# Recognition of a DUF4440 protein by a minibinder

The surface that this binder covers on the DUF4440 domain-containing protein from Pseudonocardiaceae is built from helix, strand and loop. Aromatic and aliphatic side chains form a hydrophobic patch, several arginines lie beside it, and a loop offers backbone groups for hydrogen bonding.

Target sequence: MDTDLLRQLNADIWHPFRLAYSKLDAAAFLELHAPELIRAGGPATQVSGFAEYSGQIEKWFTDLADRGSSVTISFRFVERIAANDLASERGIFQIVSRRADGDERTFYGRFHTYARRTDGRWRICSDYDTDERSATLEEEFLAAADVNDVEAFSAQVIARV

Starting binder, 63 residues: MTKEEVKETYKNITSPENKERLEMFIDYYLDTDLEDLTDEDVEDTLIFYDPDTDTLTILYGVN

Modelled complex:
Amino acid sequence: MDTDLLRQLNADIWHPFRLAYSKLDAAAFLELHAPELIRAGGPATQVSGFAEYSGQIEKWFTDLADRGSSVTISFRFVERIAANDLASERGIFQIVSRRADGDERTFYGRFHTYARRTDGRWRICSDYDTDERSATLEEEFLAAADVNDVEAFSAQVIARV
Amino acid sequence: MTKEEVKETYKNITSPENKERLEMFIDYYLDTDLEDLTDEDVEDTLIFYDPDTDTLTILYGVN
């Protein structure tokens, strides 16, 4: 596994992903995705392409901003595979949502993304996530590798070959 | 949908898992609670529940 590719995935996708959520910046968020995107999952029961997902994200972020709410997302990984211009990454996400009155809720889910690098830039081309309610999801998140711990997958990749 | 249709669907869900899933959708995407739901909150949402199969379907952002 080339850990330089994982650092590039962090810079092009995962760090901007967190930043776009924290700013409720739909344009910045959607730019992380390829036009051939297939998106499935979340609490909604949908499979969407880029145009449909763009509308959903624009509505969601606008509604949160209008209410004075905020959202933060953190990723931890159980598997990161990258070679050349292709990547497959999966793990657990943590979302912390805060309403204007200070009410704070935490959500967990599993994700699996496929990304492609085109013209030197990584973009998500497939994103599947679940709203699994497992008693172990918080524990699994805490046990998963932090986004900056790219060395965890060098050993994992060697062991699976 | 209307808020009354969503509340009626919630009452008809028999499994705790699907009740929790609908509650989580309202909390996460609609940024509100079932009690405070408005018609505007759900006007672009469709929700279907099949009690025979215990299947909840939620479509967000539809016209």

All structures and binding effects described here are computed predictions, and none has been measured.

In the starting model, the binder's second helix sets Y28 against target P43, W60, I95 and F107. Binder D27, in that helix, and D31 and D33, in the following loop, pair with target arginines. The binder's second strand runs I58, L59 and Y60 along target A44, T45 and Q46. Each mutant is made from the running best, initially the starting binder, and compared with it. Its changes are carried forward only if it is superior.

## The second helix and its surroundings

The mutant F25I/Y28R/I58T/L59H is far inferior by the score. In the starting binder, F25 rests on target P43, Y28 lies in the hydrophobic patch, and I58 and L59 touch target A44 and Q46. The mutant cannot be placed reliably on the target, so its contacts are unknown. A charged arginine plausibly suits the patch poorly, but any of the four changes could contribute.

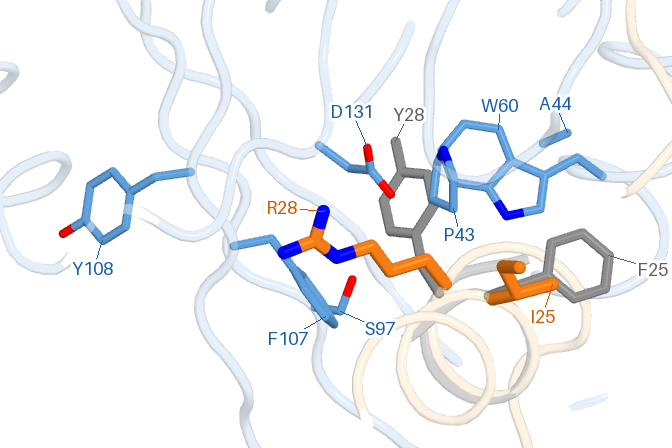
Binder changes Y28R and F25I, overlaid on the earlier pose near target P43, W60 and F107, with old side chains gray, new ones orange and target residues blue. Here and below, any dashes link polar atoms that lie close in one sampled model; the text counts only contacts that most of the models share.

D31I, in the loop after the helix, is superior by the score and becomes the running best. The aspartate touches target L64 and R67, hydrogen-bonds to S69 and forms salt bridges with R99 and R105. Isoleucine gives up the polar links and lies against target D63, L64 and R67, while binder D33 picks up a bridge to target R105. Some contacts elsewhere go, including the bridge from binder E20 to target R133. Nonpolar packing on the target helix seems to repay these losses in this setting.

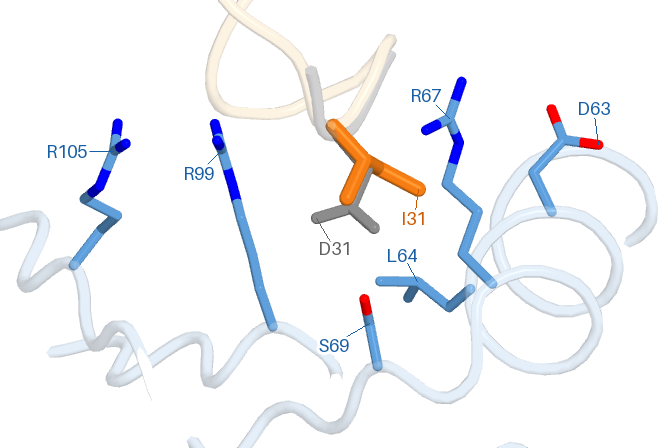
Binder change D31I beside target D63, L64, R67, S69, R99 and R105.

With M24Y/D27S/Y29I/I31D, the binder is far inferior by the score. In the running best, M24 touches target F107, D131 and R133, D27 pairs with target R99 and R105, and Y29 leans on target P43 and W60. The mutant alters all of these and reverses the change at position 31. No trustworthy bound model emerges, and the effects cannot be separated.

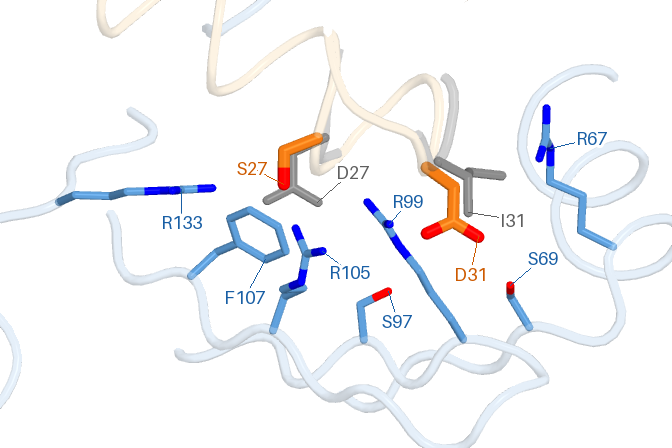
Binder changes I31D and D27S, overlaid on the earlier pose near target R67, R99, R105 and F107.

F48S, in the binder's first strand, is inferior by the score. Neither side chain makes lasting contact with the target, so the interface does not explain the result. The phenylalanine may support the binder's own fold in a way that a small polar serine cannot.

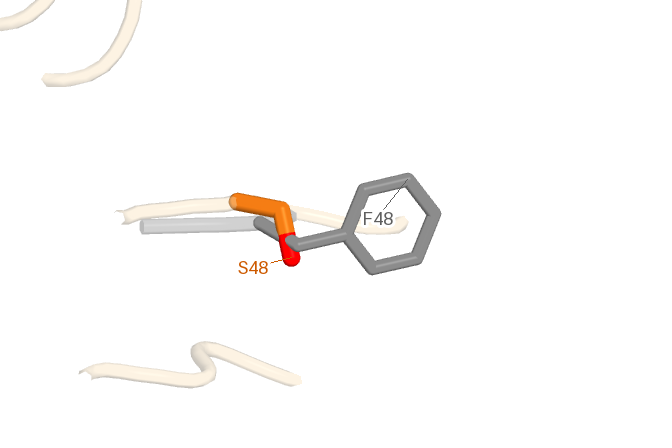
Binder change F48S, with no target residue near enough to draw.

D27W is superior by the score, and the running best now carries D27W/D31I. The aspartate's salt bridges with target R99 and R105 give way to an indole that spreads over target S97, R99, D103, R105 and F107 and hydrogen-bonds to D103. Binder E20 regains its bridge to target R133, while binder D33 loses its bridge to target R105. Arginines can stack against aromatic rings as well as pair with acids, and this broad packing probably accounts for the gain.

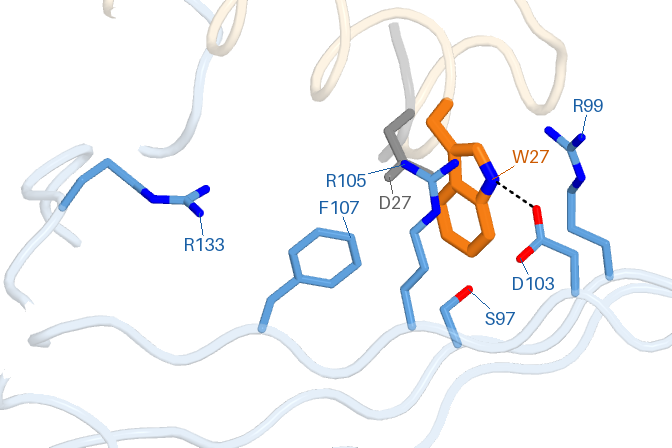
Binder change D27W among target S97, R99, D103, R105 and F107.

## The arginine cluster and the neighboring strand contacts

The combination W27D/Y28K/I31D/Y60W is far inferior by the score. It undoes both retained changes, puts a lysine where binder Y28 meets the hydrophobic patch, and enlarges binder Y60, which lies against target Q56, K59 and W60. Its position on the target is uncertain. Losing the ring at position 28 is a reasonable suspect, though it is not tested alone.

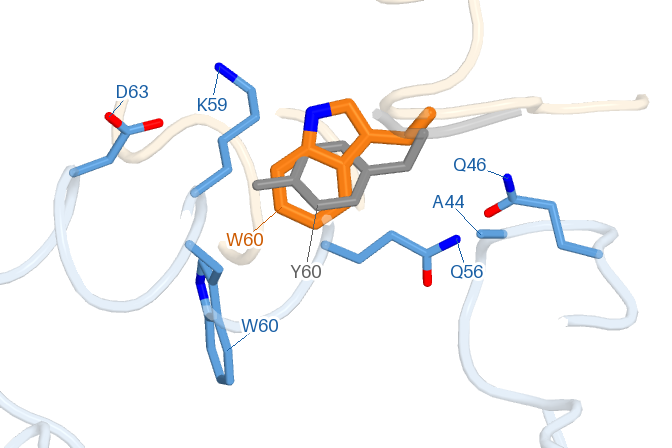
Binder change Y60W, overlaid on the earlier pose near target Q46, Q56, K59 and W60.

On its own, I31D is far inferior by the score. The aspartate keeps contact with target L64 and R67 and recovers links to S69 and R99, but it loses D63 and does not bridge to R105 as it does in the starting complex. One reading is that binder W27, lying against those arginines, leaves a carboxylate at position 31 too poorly compensated for the water it sheds.

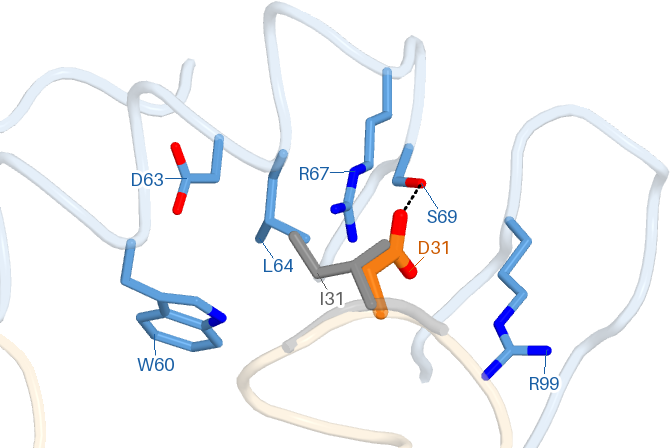
Binder change I31D beside target D63, L64, R67, S69 and R99.

T2K/M24Y/W27D/I31D is inferior by the score. Binder position 2 has no stable target contact with either residue, while Y24 adds target P43 and R133 to the methionine's contact with F107. Binder D27 and D31 each pair with target R99 and R105, and binder E20 loses its salt bridge. The setback is smaller than for I31D alone, which may mean that D31 works better beside D27 than beside W27, although the other changes blur the comparison.

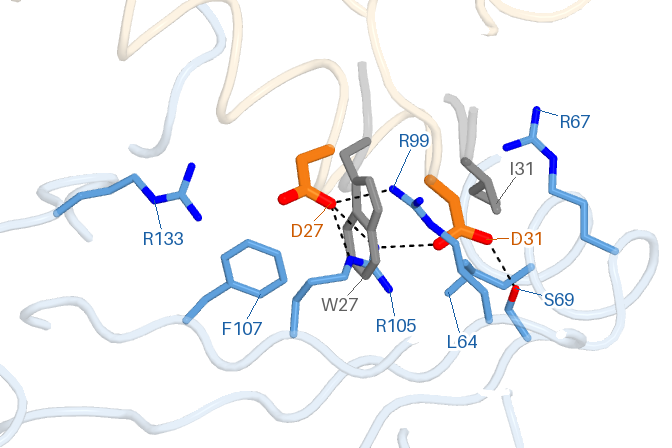
Binder changes I31D and W27D among target L64, R67, S69, R99, R105 and F107.

In the second strand, L59D is inferior by the score. Leucine lies against target Q46, whereas aspartate only grazes it, and the backbone hydrogen bonding between binder I58 and target T45 disappears. Aspartate is a poor strand former with little nonpolar surface, so it may loosen this edge of the interface.

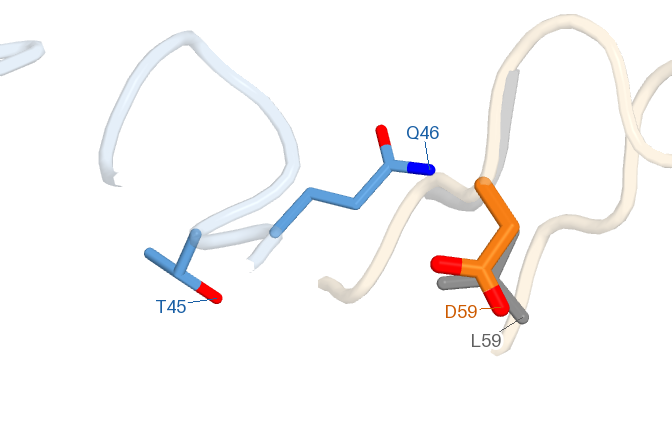
Binder change L59D next to target T45 and Q46.

Back in the helix, W27Q is far inferior by the score. The indole that covers target R99, R105 and F107 is gone, and the calculation finds no dependable bound arrangement. Glutamine has neither tryptophan's aromatic face nor aspartate's charge, so it may lack a good way to engage the arginines.

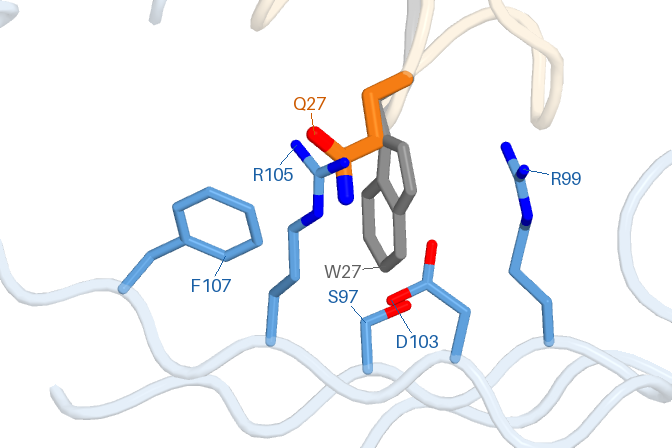
Binder change W27Q, overlaid on the earlier pose near target S97, R99, D103, R105 and F107.

L59S gives a binder that is inferior by the score. Serine hardly reaches target Q46, and at target R133 the salt bridge from binder E20 is lost while binder M24 gains contact. This time the backbone bonds to target T45 survive. The common feature of both substitutions at position 59 is reduced packing on target Q46, which makes it a likelier cause than charge alone.

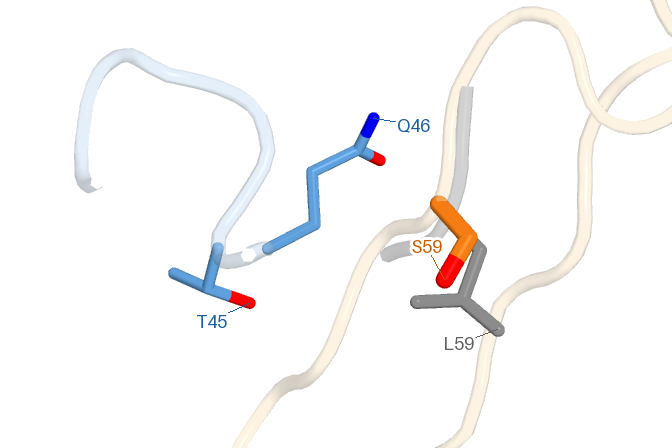
Binder change L59S next to target T45 and Q46.

The W27A mutant is inferior by the score. Of the tryptophan's partners, alanine retains only target F107, consistent with a cost for lost packing. Binder D33 regains target R105, and binder M24 touches target R133. These adjustments may explain why alanine costs less than glutamine, and the comparison suggests that size alone does not govern this position.

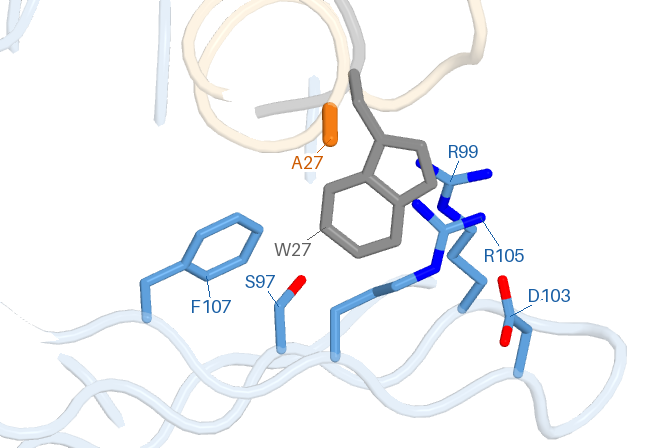
Binder change W27A among target S97, R99, D103, R105 and F107.

D33Y, in the binder's acidic loop, is far inferior by the score. The aspartate forms a salt bridge with target R99, which a neutral tyrosine cannot make, and the mutant has no well-defined placement. Charge appears to matter here, though the added bulk could also be at fault. An aromatic ring that suits the arginines at position 27 need not suit them at position 33.

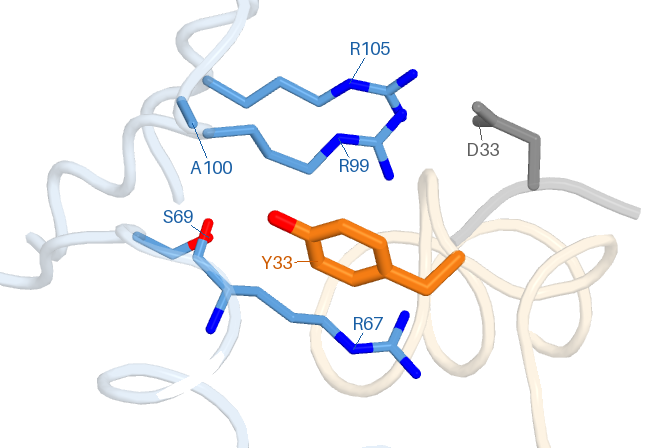
Binder change D33Y, overlaid on the earlier pose near target R67, R99 and R105.

## Around the target's K59 and W60

Y29I, in the second helix, is inferior by the score. Tyrosine touches target P43 and W60, but isoleucine reaches only P43. Binder Y60 also loses its packing against target K59 and W60, and binder D44 no longer pairs with target K59. The shorter, branched side chain seems to unsettle the neighboring contacts as well as its own.

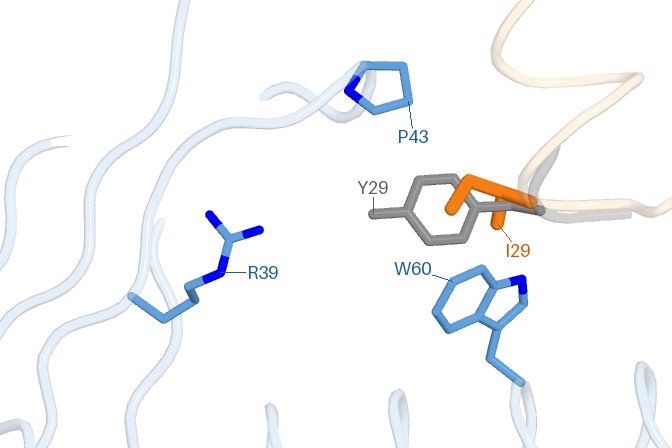
Binder change Y29I near target R39, P43 and W60.

At binder position 60, Y60H is far inferior by the score. Histidine preserves the backbone hydrogen bond to target Q46 but none of the tyrosine's packing on target Q56, K59 and W60. The bridge from binder D44 to target K59 also goes. The smaller, more polar ring probably fails to span the distance from the binder strand to the target helix.

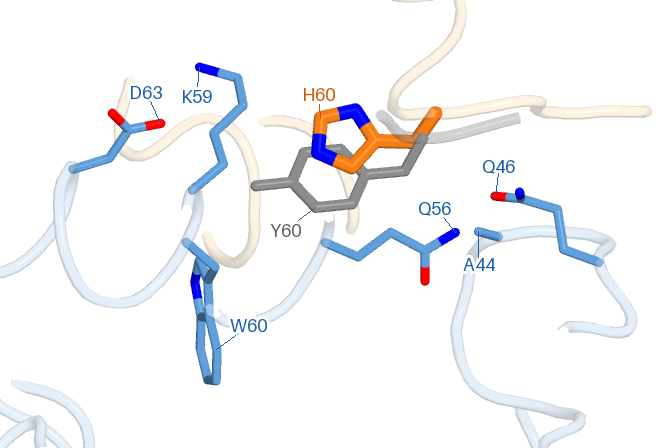
Binder change Y60H near target Q46, Q56, K59 and W60.

The mutant W27D/Y29K/I31D/D44G is superior by the score, and all four changes pass into the running best. Binder D27 and D31 trade some packing for salt bridges with target R99 and R105, and D31 bonds to target S69. Binder K29 leaves target P43 but, unlike isoleucine, stays against target W60. Binder G44 gives up the bridge to target K59, which now has a backbone hydrogen bond with binder E43. Binder Y28 gains target P43 while losing its hydrogen bond to target W60. Near target R133, the bridge from binder E20 is lost and the like-charged binder R21 comes close.

Lysine can lay its long chain and positive charge against an indole, and glycine may let the loop settle differently. The same aspartates occur in the inferior T2K/M24Y/W27D/I31D, so the advantage probably involves Y29K, D44G or both.

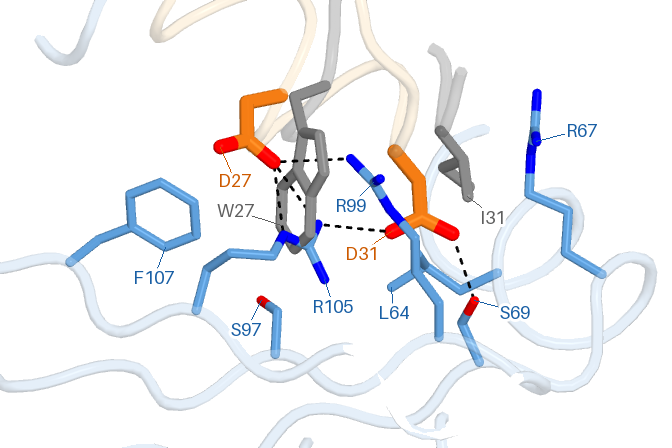
Binder changes I31D and W27D among target L64, R67, S69, R99, R105 and F107.

## The hydrophobic patch and its rim

E20D/M24L/Y28K/K29M is far inferior by the score. In the running best, E20 only brushes target R133, M24 touches target F107 and E132, Y28 occupies the patch, and K29 rests on target W60. The mutant yields no reliable complex. Lysine at position 28 would put a charge among nonpolar groups, a plausible cost that cannot be separated from the other changes.

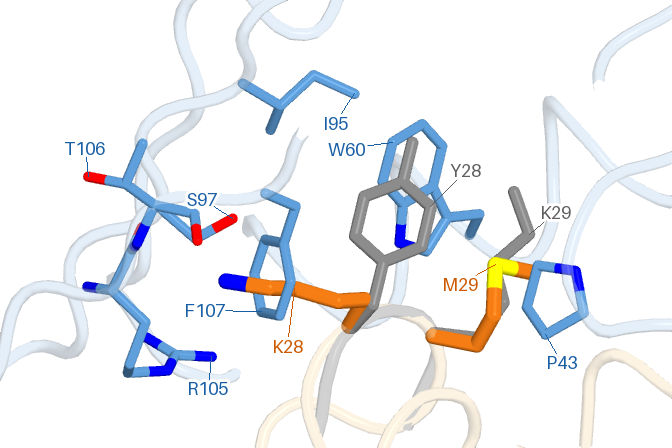
Binder changes Y28K and K29M, overlaid on the earlier pose near target P43, W60, I95 and F107.

With E17R/R21M/Y28E/L59F, the design is far inferior by the score. Binder E17 has only marginal contact with target R133, but R21 hydrogen-bonds to target T45 and the P43 backbone, which methionine's side chain cannot reproduce. Binder Y28 in the patch and L59 on target Q46 are replaced too. The bound geometry is too uncertain to read, though the result fits the idea that the patch tolerates neither sign of charge.

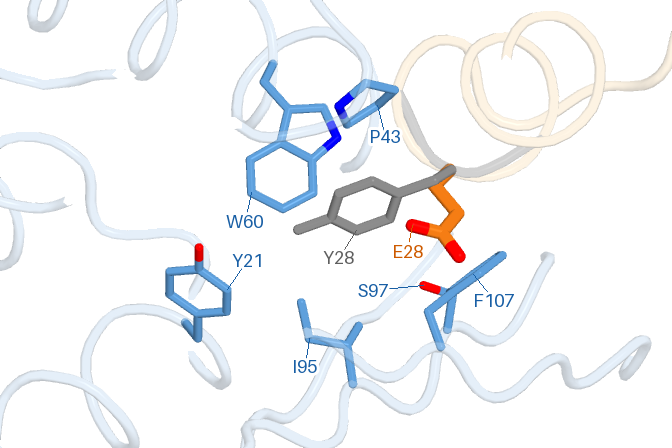
Binder change Y28E, overlaid on the earlier pose near target Y21, P43, W60, I95 and F107.

## The interface as a whole

The best design overall is the one produced by W27D/Y29K/I31D/D44G.

Final sequence: MTKEEVKETYKNITSPENKERLEMFIDYKLDTDLEDLTDEDVEGTLIFYDPDTDTLTILYGVN

Because positions 27 and 31 return to aspartate, it differs from the starting binder only by Y29K/D44G. It is far superior to that binder by the score, and its interface is predicted with confidence. The gain belongs to the pair, since neither change is tested alone.

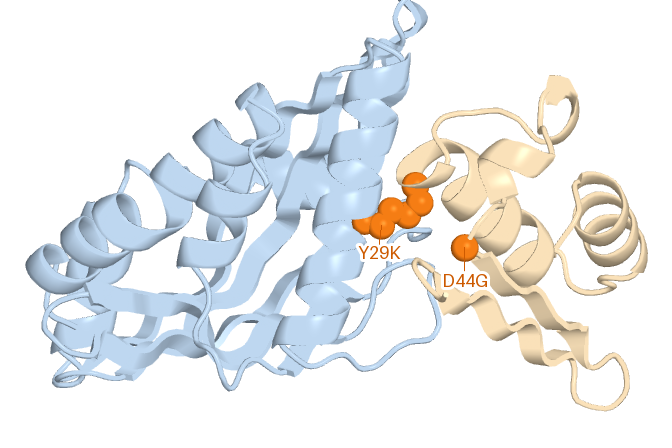
The whole final complex, with the target pale blue, the binder pale orange and side chains that differ from the start shown as orange spheres.

The predictions favor a binder with tyrosine at position 28 against target P43, W60, I95 and F107, although the evidence comes only from combined changes. Along the binder strand, they favor I58 bonded through its backbone to target T45, leucine at 59 against target Q46, and tyrosine at 60 reaching the target helix. Binder position 29 does best with a side chain that reaches target W60, notably lysine accompanied by glycine at 44.

At target R99 and R105, the predictions favor keeping binder D33 and choosing positions 27 and 31 together, either as aspartates for salt bridges or as tryptophan and isoleucine for packing. They disfavor combining W27 with D31, replacing W27 with glutamine or alanine, and placing a charge at 28. Isoleucine at 29, tyrosine at 33, small polar residues at 59 and histidine at 60 are also predicted to do harm, as is serine in place of binder F48, even though it makes no steady contact with the target.